Researcher: The starting design is a nanobody against large ribosomal subunit protein uL29.

Target: MSHLSMHDIDQMSLEQMLRRLEELREELLQLRAQQALGGSSSNPGEFKQTRRSIARLLTSINSEKKE

Nanobody: QVQLQESGGGLVQAGGSLRLSCTTSGFTRNYLSDSWFRQAPGEEREFVGAIDAETGVADYADSVEGRFTISRDNAKNTFYLQMNSLKTEDTAVYYCARKQVVRLPSGGRSIKRVWGQGTQVTVSS

Modelled complex:
């Protein structure tokens, strides 16, 4: 599941967050490639949720909590 | 070692706009994100927003969502904070920061943050 809530992220260690971010980055690259080939995404909801999950992880990692 | 320098701070009226710049110099490899923080007098330093190094996805604190935008110009080694619809509550010293992923001797990963010197933003009513 590429979609993350803040509750899910609060349960994660820094290492888990970094590994998940790497997965989501890879997924977004694949979704962007699909858009470039076809002109529109076959899964527009997945694109939005993947970006949202990346944003949520960034906020958690960039806060002072997990240093 | 990377160094960060903010510029563009100043005095602006409420409802106005201001763009901050953060120029990076020095070597950075495998950094995680670029971000902005702010600190008002007597308050803790507050997260404003960040942009992911690889994908360019950005996120913002609720208090600035919809009004502030982070962007990058890699050719100039600079990232920006565009601040619109400014409020007196936005008055603070603004800091840029870069997060790097470093390997610990134990084999795990950790985050090291590098800070700029800060630039004052004052929003008058």
């Amino acid at each position: 599941m590429s979609h993350l809530s803040m509750h899910d992220i609060d349960q994660m260690s820094l290492e888990q967050m970094l590994r998940r971010l790497e997965e989501l980055r890879e997924e977004l690259l694949q979704l962007r490639a699909q858009q470039a080939l076809g002109g529109s995404s076959s899964n527009p909801g997945e694109f939005k949720q993947t970006r949202r999950s990346i944003a949520r992880l960034l906020t958690s990692i960039n806060s002072e909590k997990k240093e | 070692q990377v160094q960060l320098q903010e510029s563009g701070g100043g005095l602006v009226q409420a409802g106005g706009s201001l763009r901050l710049s953060c120029t990076t110099s020095g070597f950075t490899r495998n950094y995680l994100s670029d971000s902005w923080f702010r600190q008002a007098p007597g308050e803790e330093r507050e997260f404003v927003g960040a942009i992911d190094a690889e994908t360019g996805v950005a996120d913002y604190a609720d208090s600035v969502e919809g009004r502030f935008t982070i962007s990058r110009d890699n050719a100039k080694n600079t990232f920006y904070l565009q601040m619109n619809s400014l409020k007196t509550e936005d008055t603070a010293v603004y800091y840029c920061a870069r997060k790097q992923v470093v390997r610990l001797p134990s084999g795990g990963r950790s985050i090291k943050r590098v800070w700029g010197q800060g630039t004052q933003v004052t929003v008058s009513s």

How does it sit?

Modeller: It lies across the target's helices. All structures and binding effects here are computed, not measured, and may be mistaken. Numbering is sequential along each chain, with no antibody scheme.

In CDR1, L32 touches target L18 and I61, and S33 hydrogen-bonds to target N62. CDR2 gathers D52, E54 and T55 around target R25, while V57, D59 and framework F47 cover the target helix from I54 to N62. CDR3 brings I111 against target L14, K99 against target I61 and N62, and two arginines to target glutamates.

Researcher: What does T55D/R113M do, in CDR2 and CDR3?

Modeller: It is expected to reduce affinity sharply, so the start remains the parent. There, T55 rests against target R25 and L28, its backbone hydrogen-bonding to target R32, and R113 pairs with target E64 and E67. The mutant cannot be placed reliably. A charge beside leucine or the loss of salt bridges could be responsible.

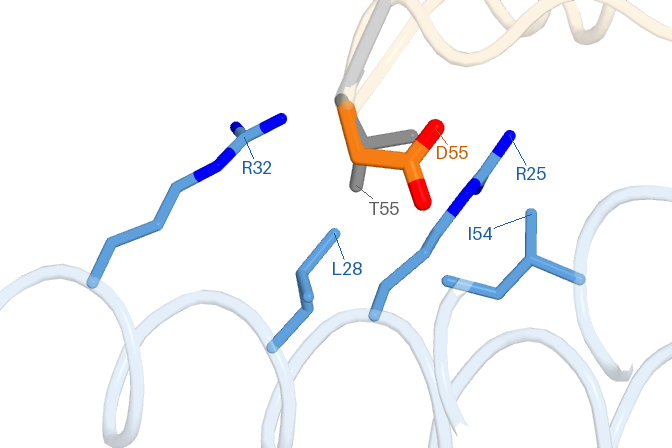
T55D overlaid on the parent's pose, with the old side chain gray, the new one orange, and target R25, L28, R32 and I54 blue. Dashes in these pictures mark polar contacts in a single prediction; some don't hold up in repeat predictions, and the text doesn't count them.

Researcher: And D52E/K99N, in the same loops?

Modeller: That pair is predicted to destabilize the complex and is dropped. D52 forms a salt bridge with target R25 and touches target L58, while K99 hydrogen-bonds to the backbone of target I61. A longer acid or a shorter donor might misalign these contacts, but the mutant's pose is uncertain.

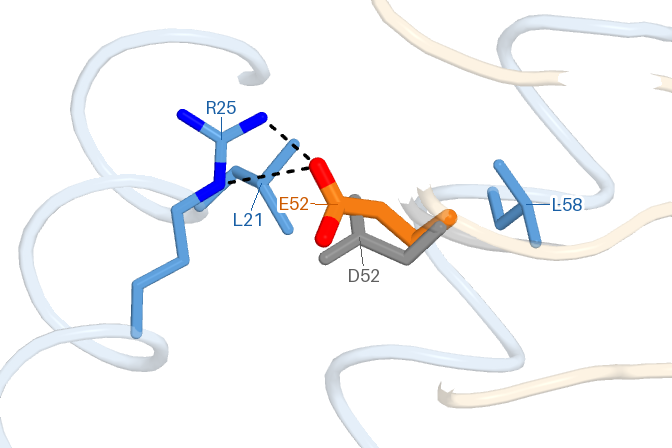
D52E beside target L21, R25 and L58.

Researcher: What about E54W in CDR2?

Modeller: A large reduction in affinity is expected, and the parent stays. Binder E54 lies against target R25 and pairs with its charge. Tryptophan may be too bulky here, though no dependable pose shows this.

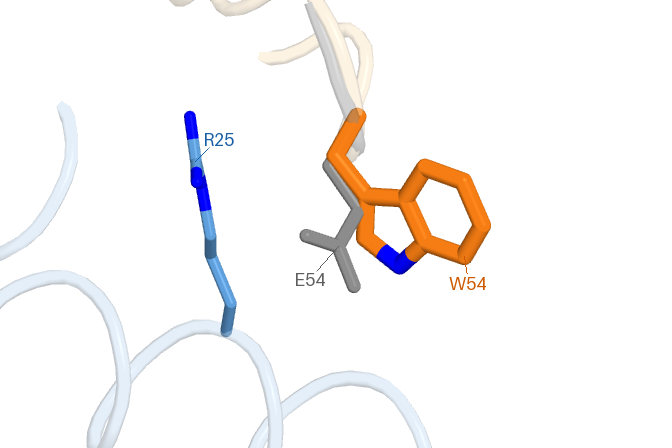
E54W overlaid on the parent's pose, near target R25.

Researcher: How does E54I fare?

Modeller: It is expected to enhance affinity and becomes the parent. Binder I54 gives up the salt bridge but still leans on target R25. Arginine's hydrocarbon stem can accept a nonpolar neighbour, and binder D52 may be enough to balance its charge.

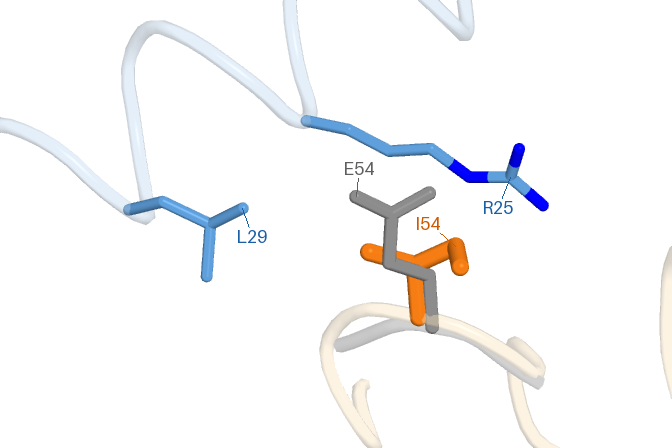
E54I with target R25 and L29.

Researcher: What happens with I111L in CDR3?

Modeller: This edit is predicted to stabilize the complex and is carried forward. Both side chains touch target L14 and L18. Elsewhere, binder L32 gains contact with target L21, and binder K99 loses target N62. Leucine's different branching may fit the nonpolar patch better.

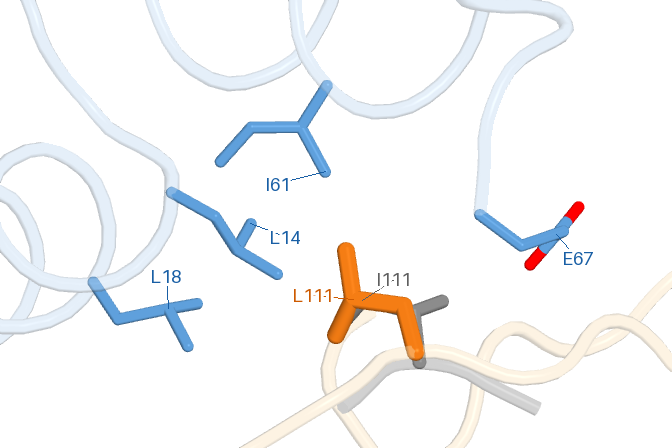
I111L among target L14, L18, I61 and E67.

Researcher: And S33F in CDR1?

Modeller: It is expected to reduce affinity, so serine stays. Phenylalanine reaches target L21, L58, I61 and N62 but sacrifices the hydrogen bond to N62. Binder L32 also loses target L21 and I61, and binder A50 loses target N62. The ring seems to gain its contacts by displacing its neighbours.

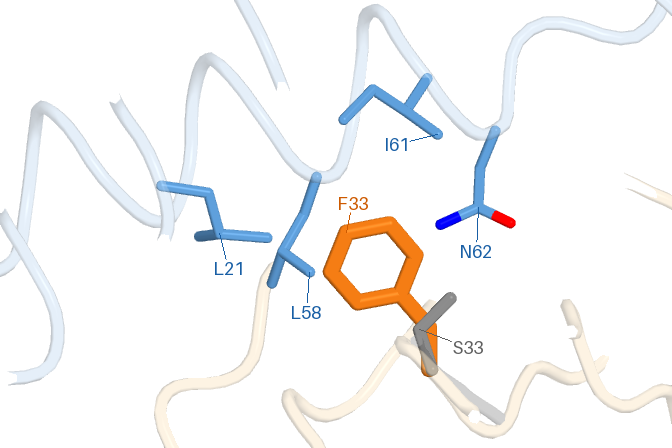
S33F with target L21, L58, I61 and N62.

Researcher: What of V101I/L111V, both in CDR3?

Modeller: Predicted affinity is about the same, and the parent is kept. Neither residue at binder position 101 has a lasting target contact. V111 retains target L14 but loses L18, suggesting that L14 matters more, although the paired edits could mask each other.

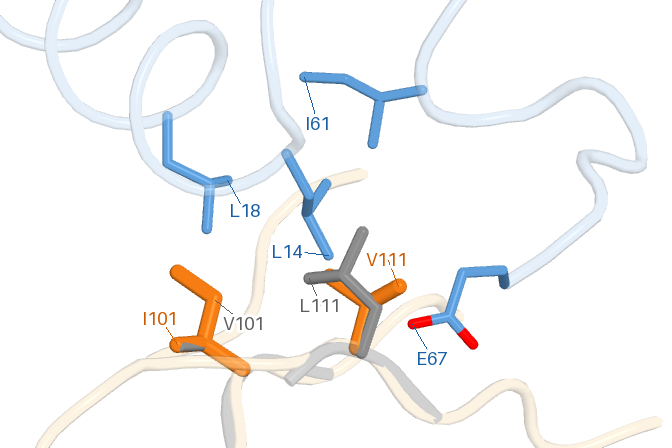
V101I/L111V with target L14, L18, I61 and E67.

Researcher: What does R109Y do in that loop?

Modeller: It is predicted to destabilize the complex greatly and is set aside. R109 forms salt bridges with target E15 and E22 while lying against L18. Tyrosine still touches target E15 and L18 but makes neither bridge, so the positive charge appears important.

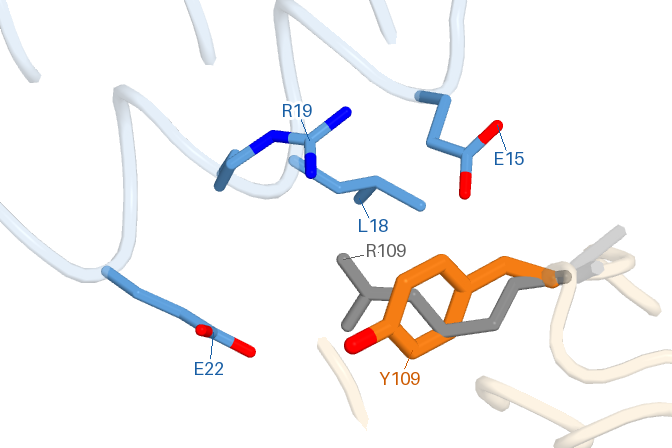
R109Y beside target E15, L18, R19 and E22.

Researcher: And S110K, next door?

Modeller: Little change in affinity is expected, leaving the parent in place. Serine and lysine both only graze target L14, so the added charge probably finds little to engage. Binder A50 loses contact with target N62 at no evident cost.

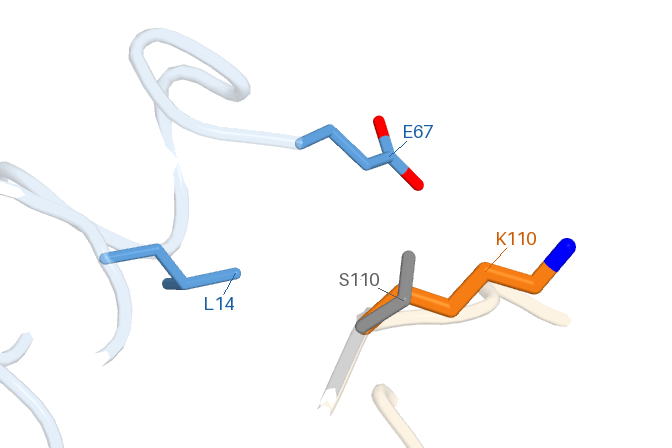
S110K near target L14 and E67.

Researcher: How about L111N?

Modeller: Strong destabilization of the complex is predicted, so leucine remains. It sits against target L14 and L18, whereas the mutant has no trustworthy pose. Asparagine is similar in size, but its amide would likely shed water without finding hydrogen-bond partners on those leucine side chains.

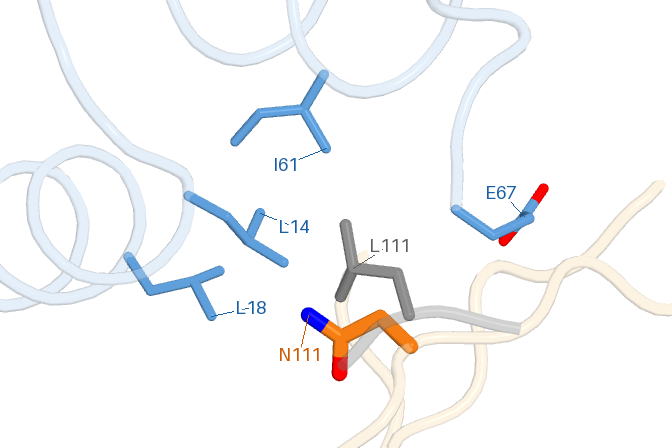
L111N overlaid on the parent's pose, with target L14, L18, I61 and E67.

Researcher: What comes of S110I?

Modeller: Affinity is expected to hold roughly steady, and the edit is not kept. Isoleucine merely brushes target L14, as serine does, although binder F47 picks up contact with target T59. Position 110 looks peripheral, accepting polar, charged and nonpolar side chains.

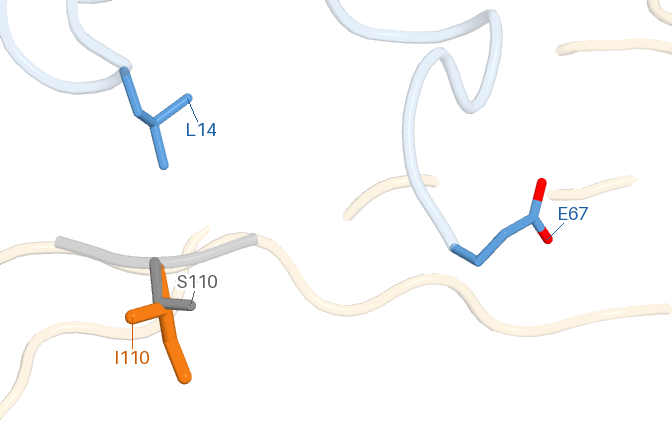
S110I near target L14 and E67.

Researcher: And T28D/K99L, in CDR1 and CDR3?

Modeller: Together they are expected to enhance affinity, making this mutant the parent. L99 trades lysine's hydrogen bond to the target I61 backbone for packing against target I61 and N62, while binder L32 loses target L18. That packing may explain the gain. Binder position 28 has no persistent contact before or after, but neither edit can be credited alone.

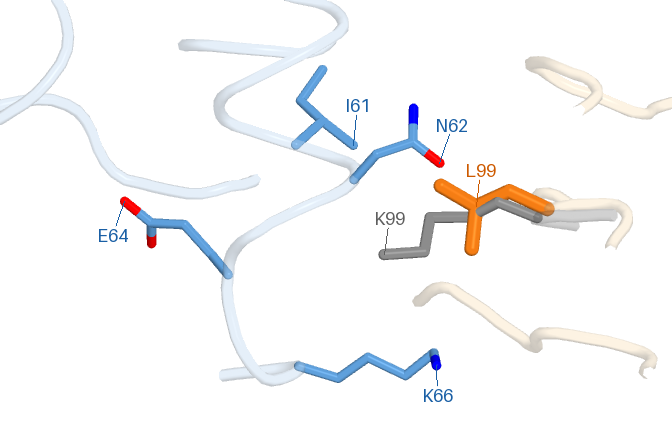
K99L with target I61, N62, E64 and K66.

Researcher: What follows from L99F?

Modeller: The edit is predicted to destabilize the complex, so L99 stays. Phenylalanine keeps target N62 but loses I61, and binder R113 loses the hydrogen bond it makes to the target N62 backbone in the parent. A rigid ring may fit this spot less well than leucine.

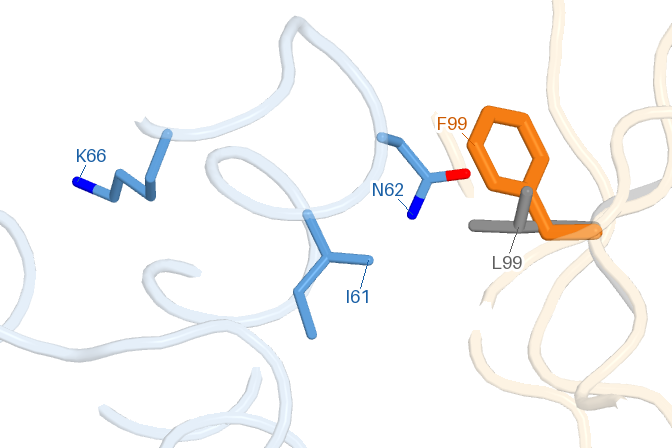
L99F beside target I61, N62 and K66.

Researcher: How does T55W/R109H turn out?

Modeller: It is expected to reduce affinity severely and is discarded. Tryptophan adds bulk where T55 meets target R25 and L28. Histidine, shorter than arginine and mostly neutral, is unlikely to bridge target E15 and E22. Either could hurt, and the mutant's placement is too uncertain to say more.

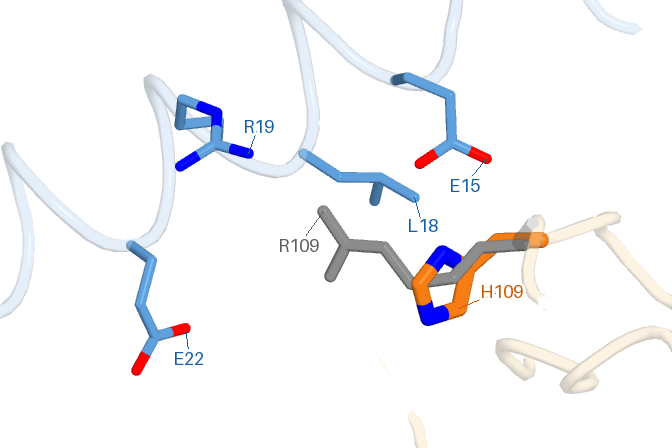
R109H with target E15, L18, R19 and E22.

Researcher: What about I54L in the binder's CDR2?

Modeller: The predicted stability of the complex is essentially unchanged, and isoleucine is retained. Leucine keeps the contact with target R25 and adds L29, while binder L32 regains target L18. The extra contacts bring no clear benefit, and either aliphatic shape seems acceptable.

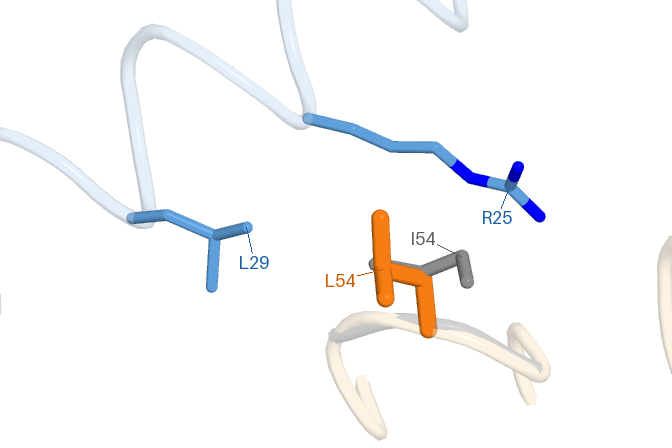
Binder I54L beside target R25 and L29.

Researcher: And L111Q?

Modeller: Reduced affinity is expected, so the parent stands. Glutamine touches target L14, as leucine does in this parent, and binder L32 regains target L18. The contacts alone do not explain the decline, but as with asparagine, a polar amide probably suits this surface poorly.

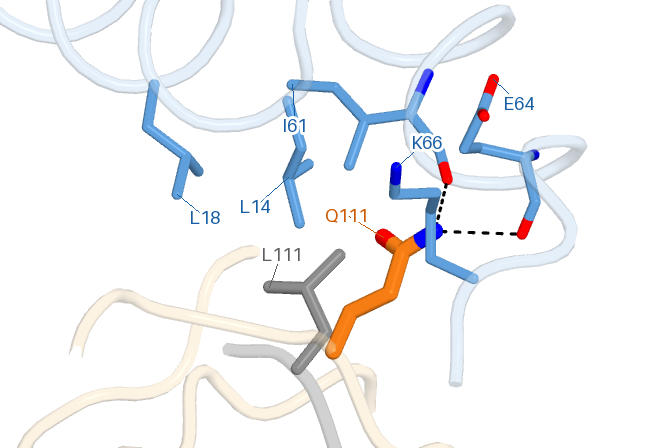
L111Q among target L14, L18, I61, E64 and K66.

Researcher: What does D52E/R113M do?

Modeller: It is predicted to destabilize the complex heavily and is not carried forward. In the parent, D52 pairs with target R25 and touches L58, and R113 hydrogen-bonds to the target N62 backbone. No reliable pose emerges for the mutant. Each edit also appears in another unfavourable pair, but never alone, so their shares are unresolved.

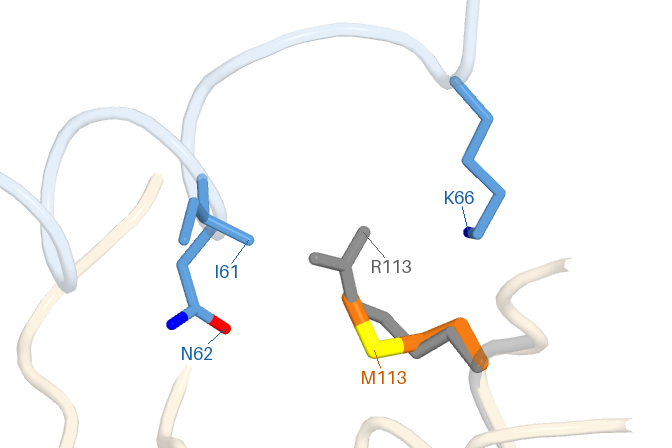
R113M overlaid on the parent's pose, with target I61, N62 and K66.

Researcher: Which design is best overall?

Modeller: T28D/E54I/K99L/I111L, which is expected to enhance affinity greatly over the start. Its interface is modelled with moderate confidence.

Its sequence is: QVQLQESGGGLVQAGGSLRLSCTTSGFDRNYLSDSWFRQAPGEEREFVGAIDAITGVADYADSVEGRFTISRDNAKNTFYLQMNSLKTEDTAVYYCARLQVVRLPSGGRSLKRVWGQGTQVTVSS

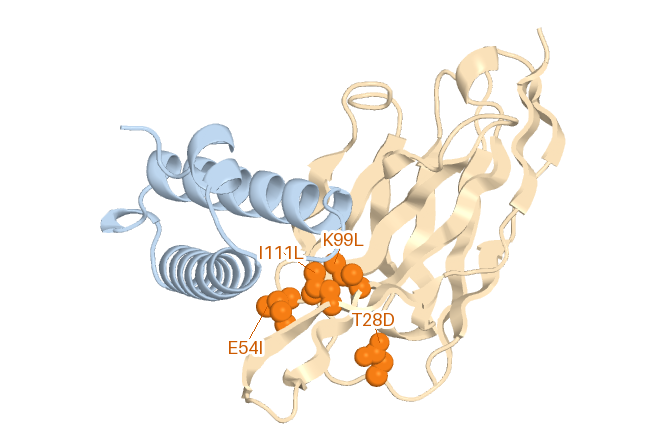
The whole final complex, with the target pale blue, the binder pale orange, and side chains that differ from the start as orange spheres.

Researcher: What does this target want from a binder?

Modeller: The predictions favor medium-sized aliphatic side chains at three binder positions: isoleucine or leucine at 54 against target R25, leucine at 111 on target L14, and leucine at 99 against target I61 and N62, though that leucine's gain comes jointly with T28D. They also favor keeping binder R109 between target E15 and E22, and a small hydrogen-bonding S33 at target N62.

Binder D52 and T55 at target R25, and R113 at target N62, look worth preserving, on the evidence of paired edits only. Binder L32, F47, V57 and D59 complete the modelled interface, while position 110 is tolerant. The changes to avoid are aromatic rings at binder positions 33, 54, 99 and 109, and polar amides at 111.